# A nanobody against bacterial RNA pyrophosphohydrolase, one mutation at a time

The starting design is a 119-residue nanobody that sits on bacterial RNA pyrophosphohydrolase using all three of its binding loops, the CDRs. Structures and outcomes alike come from computer prediction, not laboratory measurement.

Target sequence: MVARPLEAVSRVNELTMGSLMEKPYRPCVVAVIQNEEGLLLAGERADLTGSWQLPQGGIDPGETATVAVLRELHEEIGTSKLSILKHHAEWIRYNFPPEFAKGRMAEWAGQEQQWFLMKFDPGEVAHLELSEGEFSSLKWISPRELLEGIVHWKREAYQIGLSTFGLL

Starting nanobody: EVKLVESGGGLVQPGGSLRLSCAASGFTFSRFFMGWYRQTPGKQRDLVADIAGDGSAAYGDSVKGRFTISRDNTKNTVYLQMNSLKPEDTAVYYCARWSLKNDGPGGYWGQGTQVTVSS

Backbone model:
Amino acid sequence: MVARPLEAVSRVNELTMGSLMEKPYRPCVVAVIQNEEGLLLAGERADLTGSWQLPQGGIDPGETATVAVLRELHEEIGTSKLSILKHHAEWIRYNFPPEFAKGRMAEWAGQEQQWFLMKFDPGEVAHLELSEGEFSSLKWISPRELLEGIVHWKREAYQIGLSTFGLL
Amino acid sequence: EVKLVESGGGLVQPGGSLRLSCAASGFTFSRFFMGWYRQTPGKQRDLVADIAGDGSAAYGDSVKGRFTISRDNTKNTVYLQMNSLKPEDTAVYYCARWSLKNDGPGGYWGQGTQVTVSS
Repeated sequence: MVARPLEAVSRVNELTMGSLMEKPYRPCVVAVIQNEEGLLLAGERADLTGSWQLPQGGIDPGETATVAVLRELHEEIGTSKLSILKHHAEWIRYNFPPEFAKGRMAEWAGQEQQWFLMKFDPGEVAHLELSEGEFSSLKWISPRELLEGIVHWKREAYQIGLSTFGLL
Repeated sequence: EVKLVESGGGLVQPGGSLRLSCAASGFTFSRFFMGWYRQTPGKQRDLVADIAGDGSAAYGDSVKGRFTISRDNTKNTVYLQMNSLKPEDTAVYYCARWSLKNDGPGGYWGQGTQVTVSS
């Protein structure tokens, strides 16, 4: 029986003692921006040369996920003139590595993400010079190459998110 | 261009105090978490303190109760008040801008300012 008495008791005890045992996940959004060739827009992290990822960021208190993803794009790629093609509103989670459990990051288990499939509005492009400098450069990359290059602890989440949109 | 410039380091006796400043420019300062980090030769940079845009602060265990991080969003400046300094606090202190993902430093650092606590 999967729900053995010990396991059930342990789960109840964890809930009763929850704030000491379970950390929340930080709510976030991820933007999958696709061009006509099926490539995805990735940014090179300013803090880690050679590390490419999708635009992503937290949802502010009181903000909807849709508002958050457009705000994050303005901050990260210098424009919010994009259209949403699909919205995967179910949360996709990843845990932070243990080395993140210092200072203020110690309060979070990881991130939970809503994923968006998007395209630039006609005639629009990224304007990295108008962004806040989160990415040092941008490129169009295949979904497979992006998945192979993403940091280890995000890879399963990217697998699920990209697969949800039929991109793998 | 994102620019961070530390000042206020120096030589001080054990038990003394110093106040570090970090002047920031080239970004929307109030939007970003900021942090102070320190590094001794041969080691990685360690968290000293970080501060959210609204002033909410967090500290490394070794400095709690002795150091205070603060910010002035009208002057685009973050501060570190260091009291009850110990020889173990000797290090180069760096100001850092966090990623908007709020998961730590985002690749923008100052040049560092030396703090030496010597008896």

Numbering runs sequentially along each chain, without an antibody scheme. In CDR1, Thr28 and Phe32 meet target Glu132, while Arg31 pairs with target Asp60 and Glu75. Binder Phe33, Asp50, Ser56, Ala58 and Trp98 surround target Arg104. In CDR3, Arg97 and Lys101 form salt bridges with target Glu134.

Each variant is compared with its parent, the best design so far.

## CDR3 at the acidic loop

What does L100P do in CDR3? The variant ranks lower. Binder Leu100 rests against target Glu75 and Glu134, with a backbone hydrogen bond to the latter, but the proline variant cannot be placed reliably. Proline restricts the backbone and lacks an amide hydrogen, which may disturb the loop.

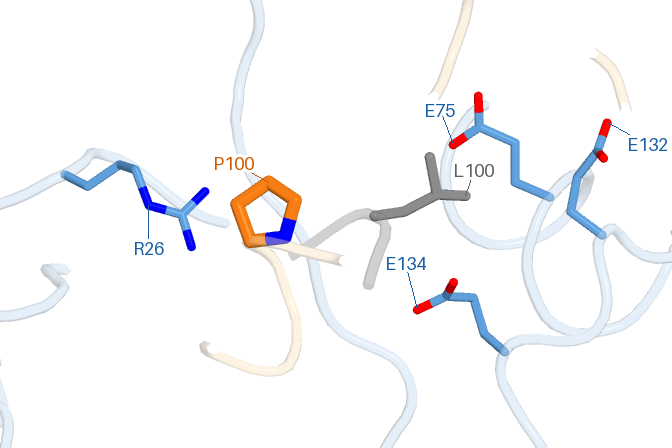
L100P laid onto the parent's pose, with the old side chain gray, the new one orange and target Arg26, Glu75, Glu132 and Glu134 blue. Each close-up shows one of several predicted models, with close polar atoms joined by dashes; the description keeps to bonds found in a majority of the models.

How about R97Y, at the base of the same loop? Computed binding goes down. Binder Arg97 hydrogen-bonds to the backbone of target Glu132 and pairs with Glu134. The variant's pose is uncertain, though a neutral ring plausibly suits this acidic stretch less well than arginine.

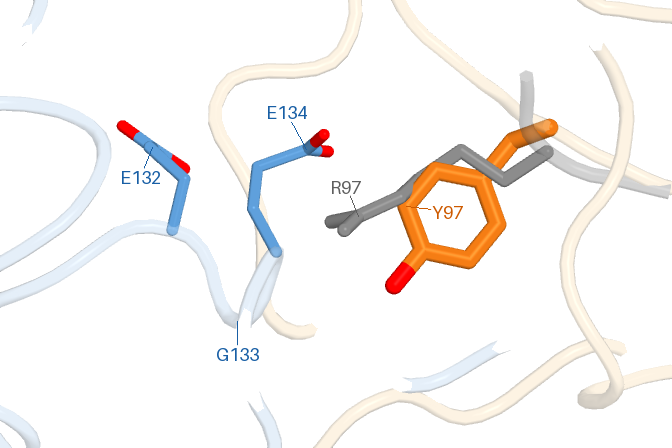
R97Y laid onto the parent's pose, beside target Glu132, Gly133 and Glu134.

## Around target Arg104

What happens with D50W in CDR2? It is expected to be a far weaker binder. Binder Asp50 forms a salt bridge with target Arg104, and no dependable pose emerges with tryptophan there. Both the lost charge and the added bulk could be responsible.

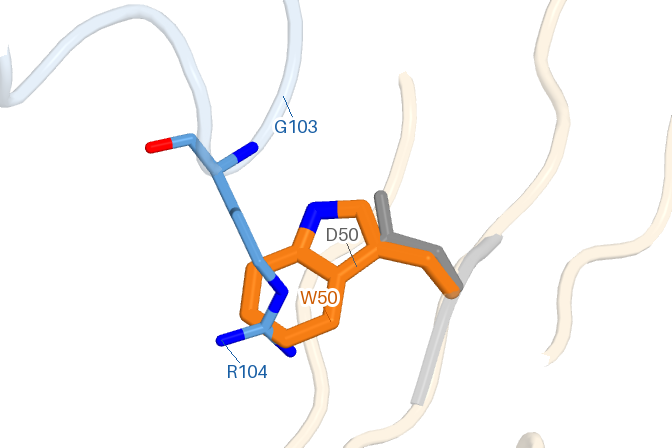
D50W laid onto the parent's pose, near target Gly103 and Arg104.

And F33Y in CDR1? This variant ranks higher and becomes the parent. Either ring lies against target Arg104, so the contact changes are elsewhere. Binder Asp50 gains a hydrogen bond to that arginine's backbone, Phe32 reaches target Glu134, and framework Leu47 meets target Lys102. Meanwhile, binder Ala58 leaves Arg104, and Leu100 loses its contact with target Glu75 and its backbone bond to Glu134. The hydroxyl may favor a slightly different seating.

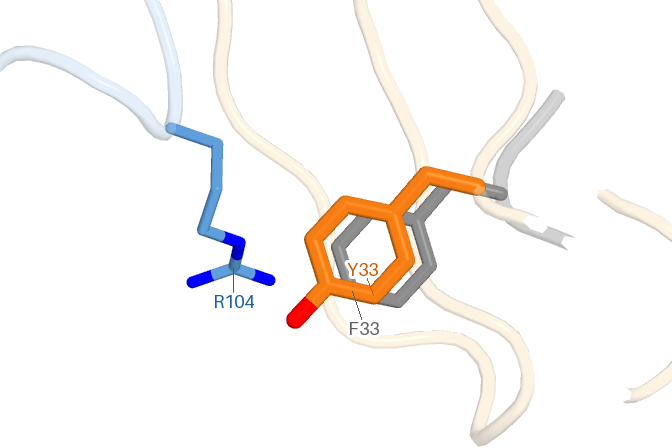
F33Y next to target Arg104.

## Along CDR3

What comes of L100F? Computed binding goes up, and the mutation is carried forward. In the parent, binder Leu100 touches only target Arg26. Phenylalanine keeps that contact and adds target Phe96, Arg104, Met105 and Trp108, apparently filling a largely hydrophobic pocket that leucine does not span.

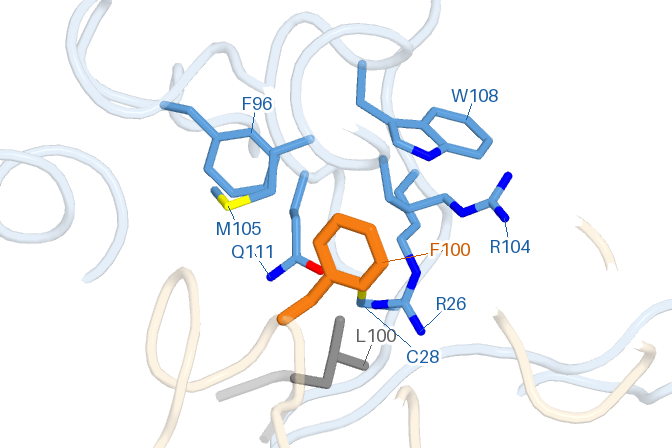
L100F among target Arg26, Phe96, Arg104, Met105 and Trp108.

How does R97K fare? It gives a poorer predicted binder. Lysine keeps the hydrogen bond to the backbone of target Glu132 and adds a salt bridge to Glu134, which Arg97 lacks in this parent. However, binder Lys101 trades its own bridge to Glu134 for one to target Glu72, so the two lysines may be competing for a partner.

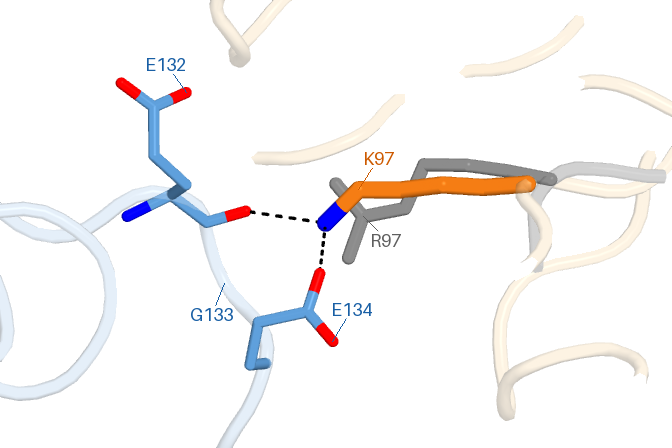
R97K beside target Glu132, Gly133 and Glu134.

What is the effect of G104P, further along the loop? The variant ranks far lower. Binder Gly104 only grazes target Met105, whereas proline presses against both Met105 and the target's Phe100. The binder's own Phe100 gains a backbone bond to target Arg26, and Lys101 gains contacts with target Gln56 and Gly57. Yet binder Phe32 loses target Glu132 and Glu134, and binder Phe100 loses target Phe96. Proline probably reshapes the loop at the expense of more useful packing.

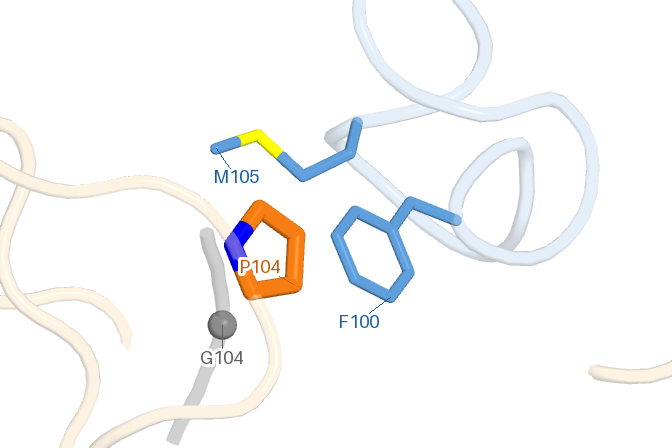
G104P with target Phe100 and Met105.

Does N102S change anything? Computed binding stays about the same, and the parent is retained. Both residues make a backbone hydrogen bond to target Arg45 and touch Asp47. Serine adds a hydrogen bond to Asp47 but gives up packing against Arg45, while binder Lys101 loses target Gln56. These changes may roughly cancel.

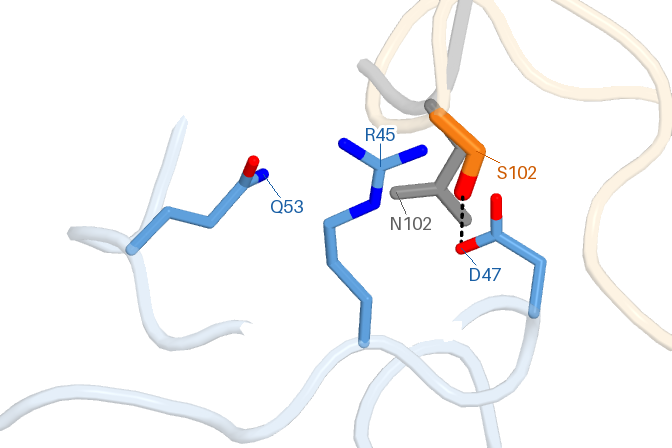
N102S near target Arg45, Asp47 and Gln53.

What about K101Y, one position back? This one is expected to be a weaker binder. Binder Lys101 forms salt bridges with target Glu76 and Glu134. Tyrosine still touches both, adds target Pro55 and Phe135, and moves a backbone bond from target Lys154 to Gln53. Binder Asp103 also gains a hydrogen bond to target Tyr94. The extra contacts seem not to replace a positive charge between acidic residues.

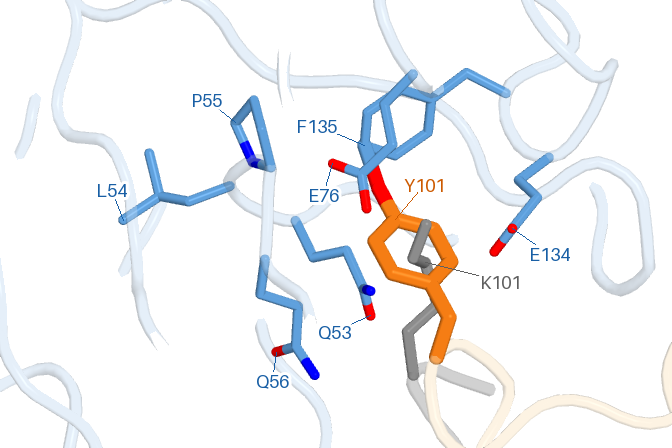
K101Y among target Gln53, Pro55, Gln56, Glu76, Glu134 and Phe135.

Where does P105G land? It ranks below the parent. Binder Pro105 just brushes target Asp47, and glycine makes no lasting contact. Losing the side chain may remove a little packing or leave the loop too flexible.

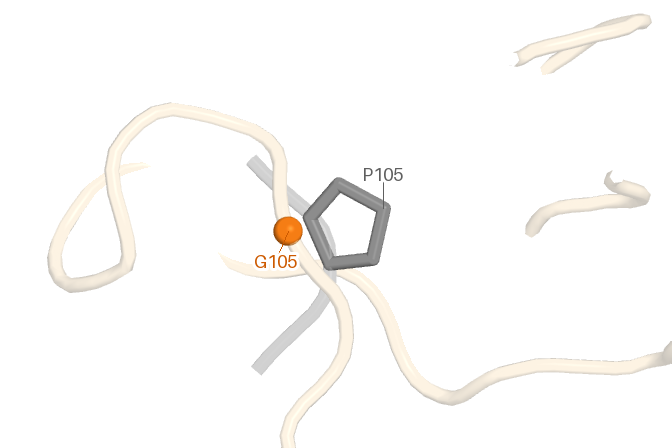
P105G, with no target residue close enough to be drawn.

What does a hydroxyl do in F100Y? Computed binding falls. The binder's ring still meets target Arg26, Phe96, Met105 and Trp108, but no longer Arg104. New hydrogen bonds, from Tyr100 to target Trp108 and from binder Asp103 to target Tyr94, do not compensate. Burying a polar group in this pocket may cost more than it returns.

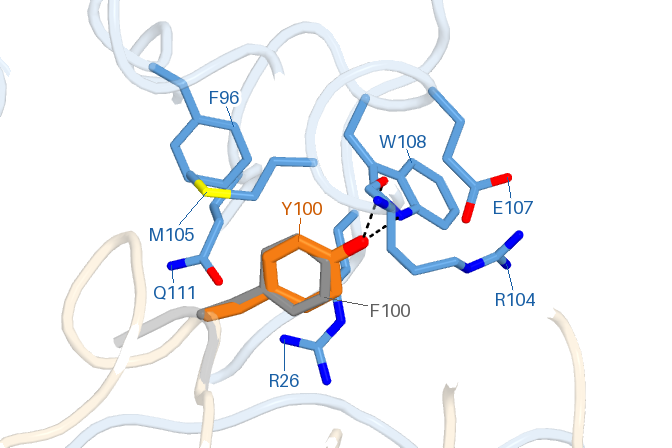
F100Y among target Arg26, Phe96, Arg104, Met105 and Trp108.

## The CDR2 and CDR1 flank

How does I51L play out in CDR2? The result is a poorer predicted binder. Both side chains scarcely reach target Arg104, and binder Lys101 actually gains contacts with target Gln56, Gly57 and Glu72. The contacts do not explain this outcome.

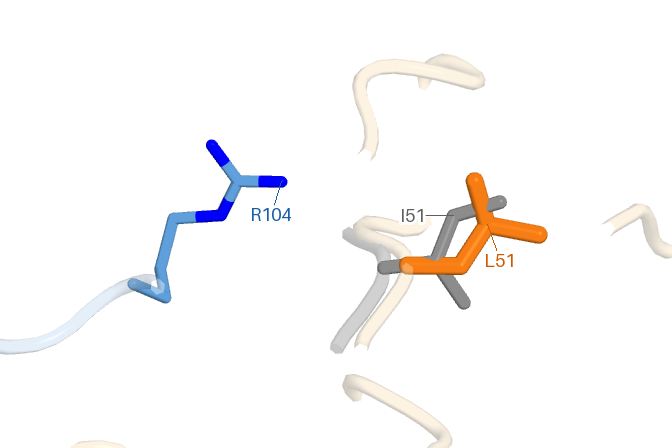
I51L near target Arg104.

And R31N in CDR1? It ranks lower. Binder Arg31 forms salt bridges with target Asp60 and Glu75, despite lying against the positively charged Arg71. The shorter, neutral asparagine holds no consistent contact, suggesting that the bridges outweigh the repulsion.

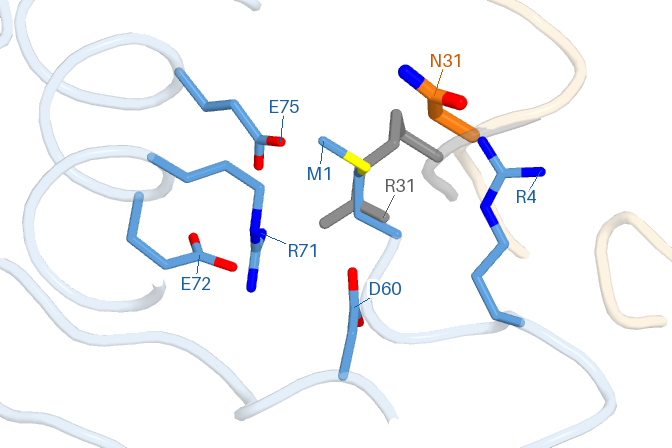
R31N with target Asp60, Arg71, Glu72 and Glu75.

## Beside target Asp47 and Glu132

What follows from G106R in CDR3? Computed binding drops. Binder Gly106 only skims target Ala46 and Asp47. Arginine leans on Asp47 without forming a salt bridge and comes close to target Arg45. That repulsion, or the loss of glycine's flexibility, may outweigh a new bridge from binder Lys101 to target Glu72.

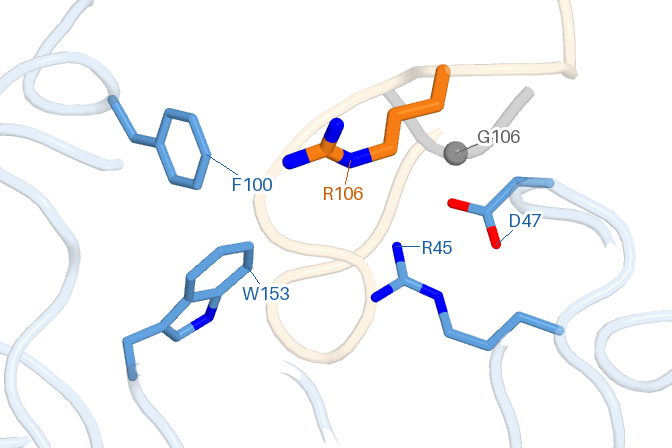
G106R, with the parent laid onto the new pose, near target Arg45, Asp47, Phe100 and Trp153.

What does P105F do next door? The variant is expected to be a stronger binder and becomes the parent. Where proline hardly reaches target Asp47, phenylalanine lies against it. Binder Leu47 loses target Lys102, and hydrogen bonds disappear from binder Asp50 to the target Arg104 backbone and from binder Ser99 to target Glu134. Taken with the glycine result, this suggests that side-chain bulk is useful here.

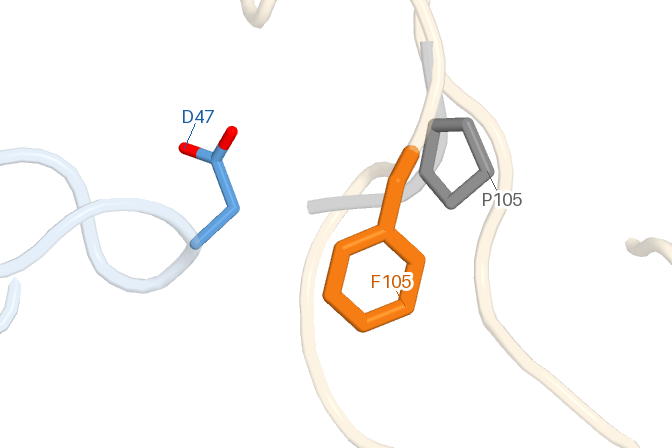
P105F beside target Asp47.

Does removing a methyl group in CDR1, with T28S, matter? The variant ranks lower. Serine keeps both the backbone and side-chain hydrogen bonds to target Glu132, and binder Asp50 regains its bond to the backbone of target Arg104. Nothing in these contacts accounts for the decline.

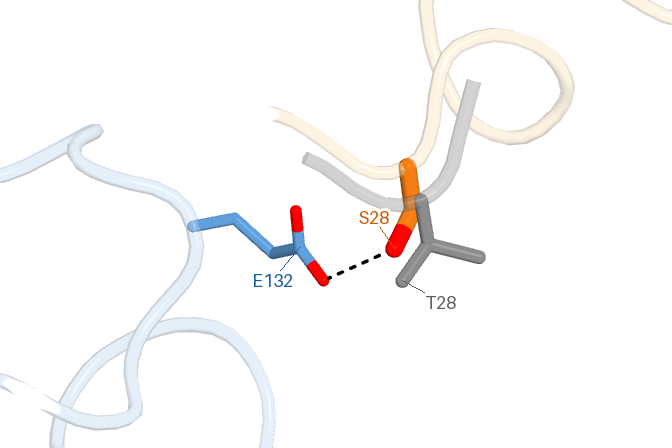
T28S beside target Glu132.

## What this target wants from a binder

The best design carries F33Y, L100F and P105F. It ranks far higher than the start, and its predicted interface is moderately confident.

Final nanobody: EVKLVESGGGLVQPGGSLRLSCAASGFTFSRFYMGWYRQTPGKQRDLVADIAGDGSAAYGDSVKGRFTISRDNTKNTVYLQMNSLKPEDTAVYYCARWSFKNDGFGGYWGQGTQVTVSS

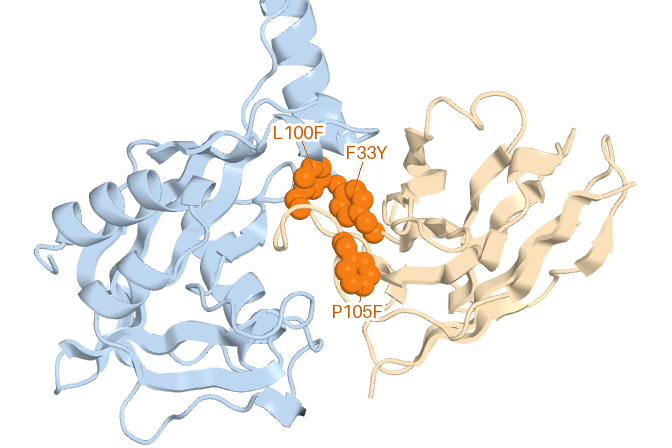
The final complex, with the target pale blue, the binder pale orange and the side chains changed by F33Y, L100F and P105F as orange spheres.

The predictions favor complementary charges. Binder Arg31 faces target Asp60 and Glu75, Lys101 sits among target Glu72, Glu76 and Glu134, and Asp50 pairs with target Arg104. Beside target Glu132, they prefer arginine to lysine or tyrosine at binder position 97, and threonine to serine at 28.

They also favor aromatic rings in particular places: Tyr33 against target Arg104, binder Phe100 in the pocket lined by target Phe96, Met105 and Trp108, and Phe105 against target Asp47. Binder position 102 accepts either asparagine or serine.

They disfavor trading the binder's salt-bridging residues for neutral ones, proline at 100 or 104, tyrosine in place of Phe100, glycine at 105, arginine at 106 and leucine at 51. Several lower-ranked variants gain contacts, so a new contact is best weighed against the charge pairing, packing and loop shape it may displace.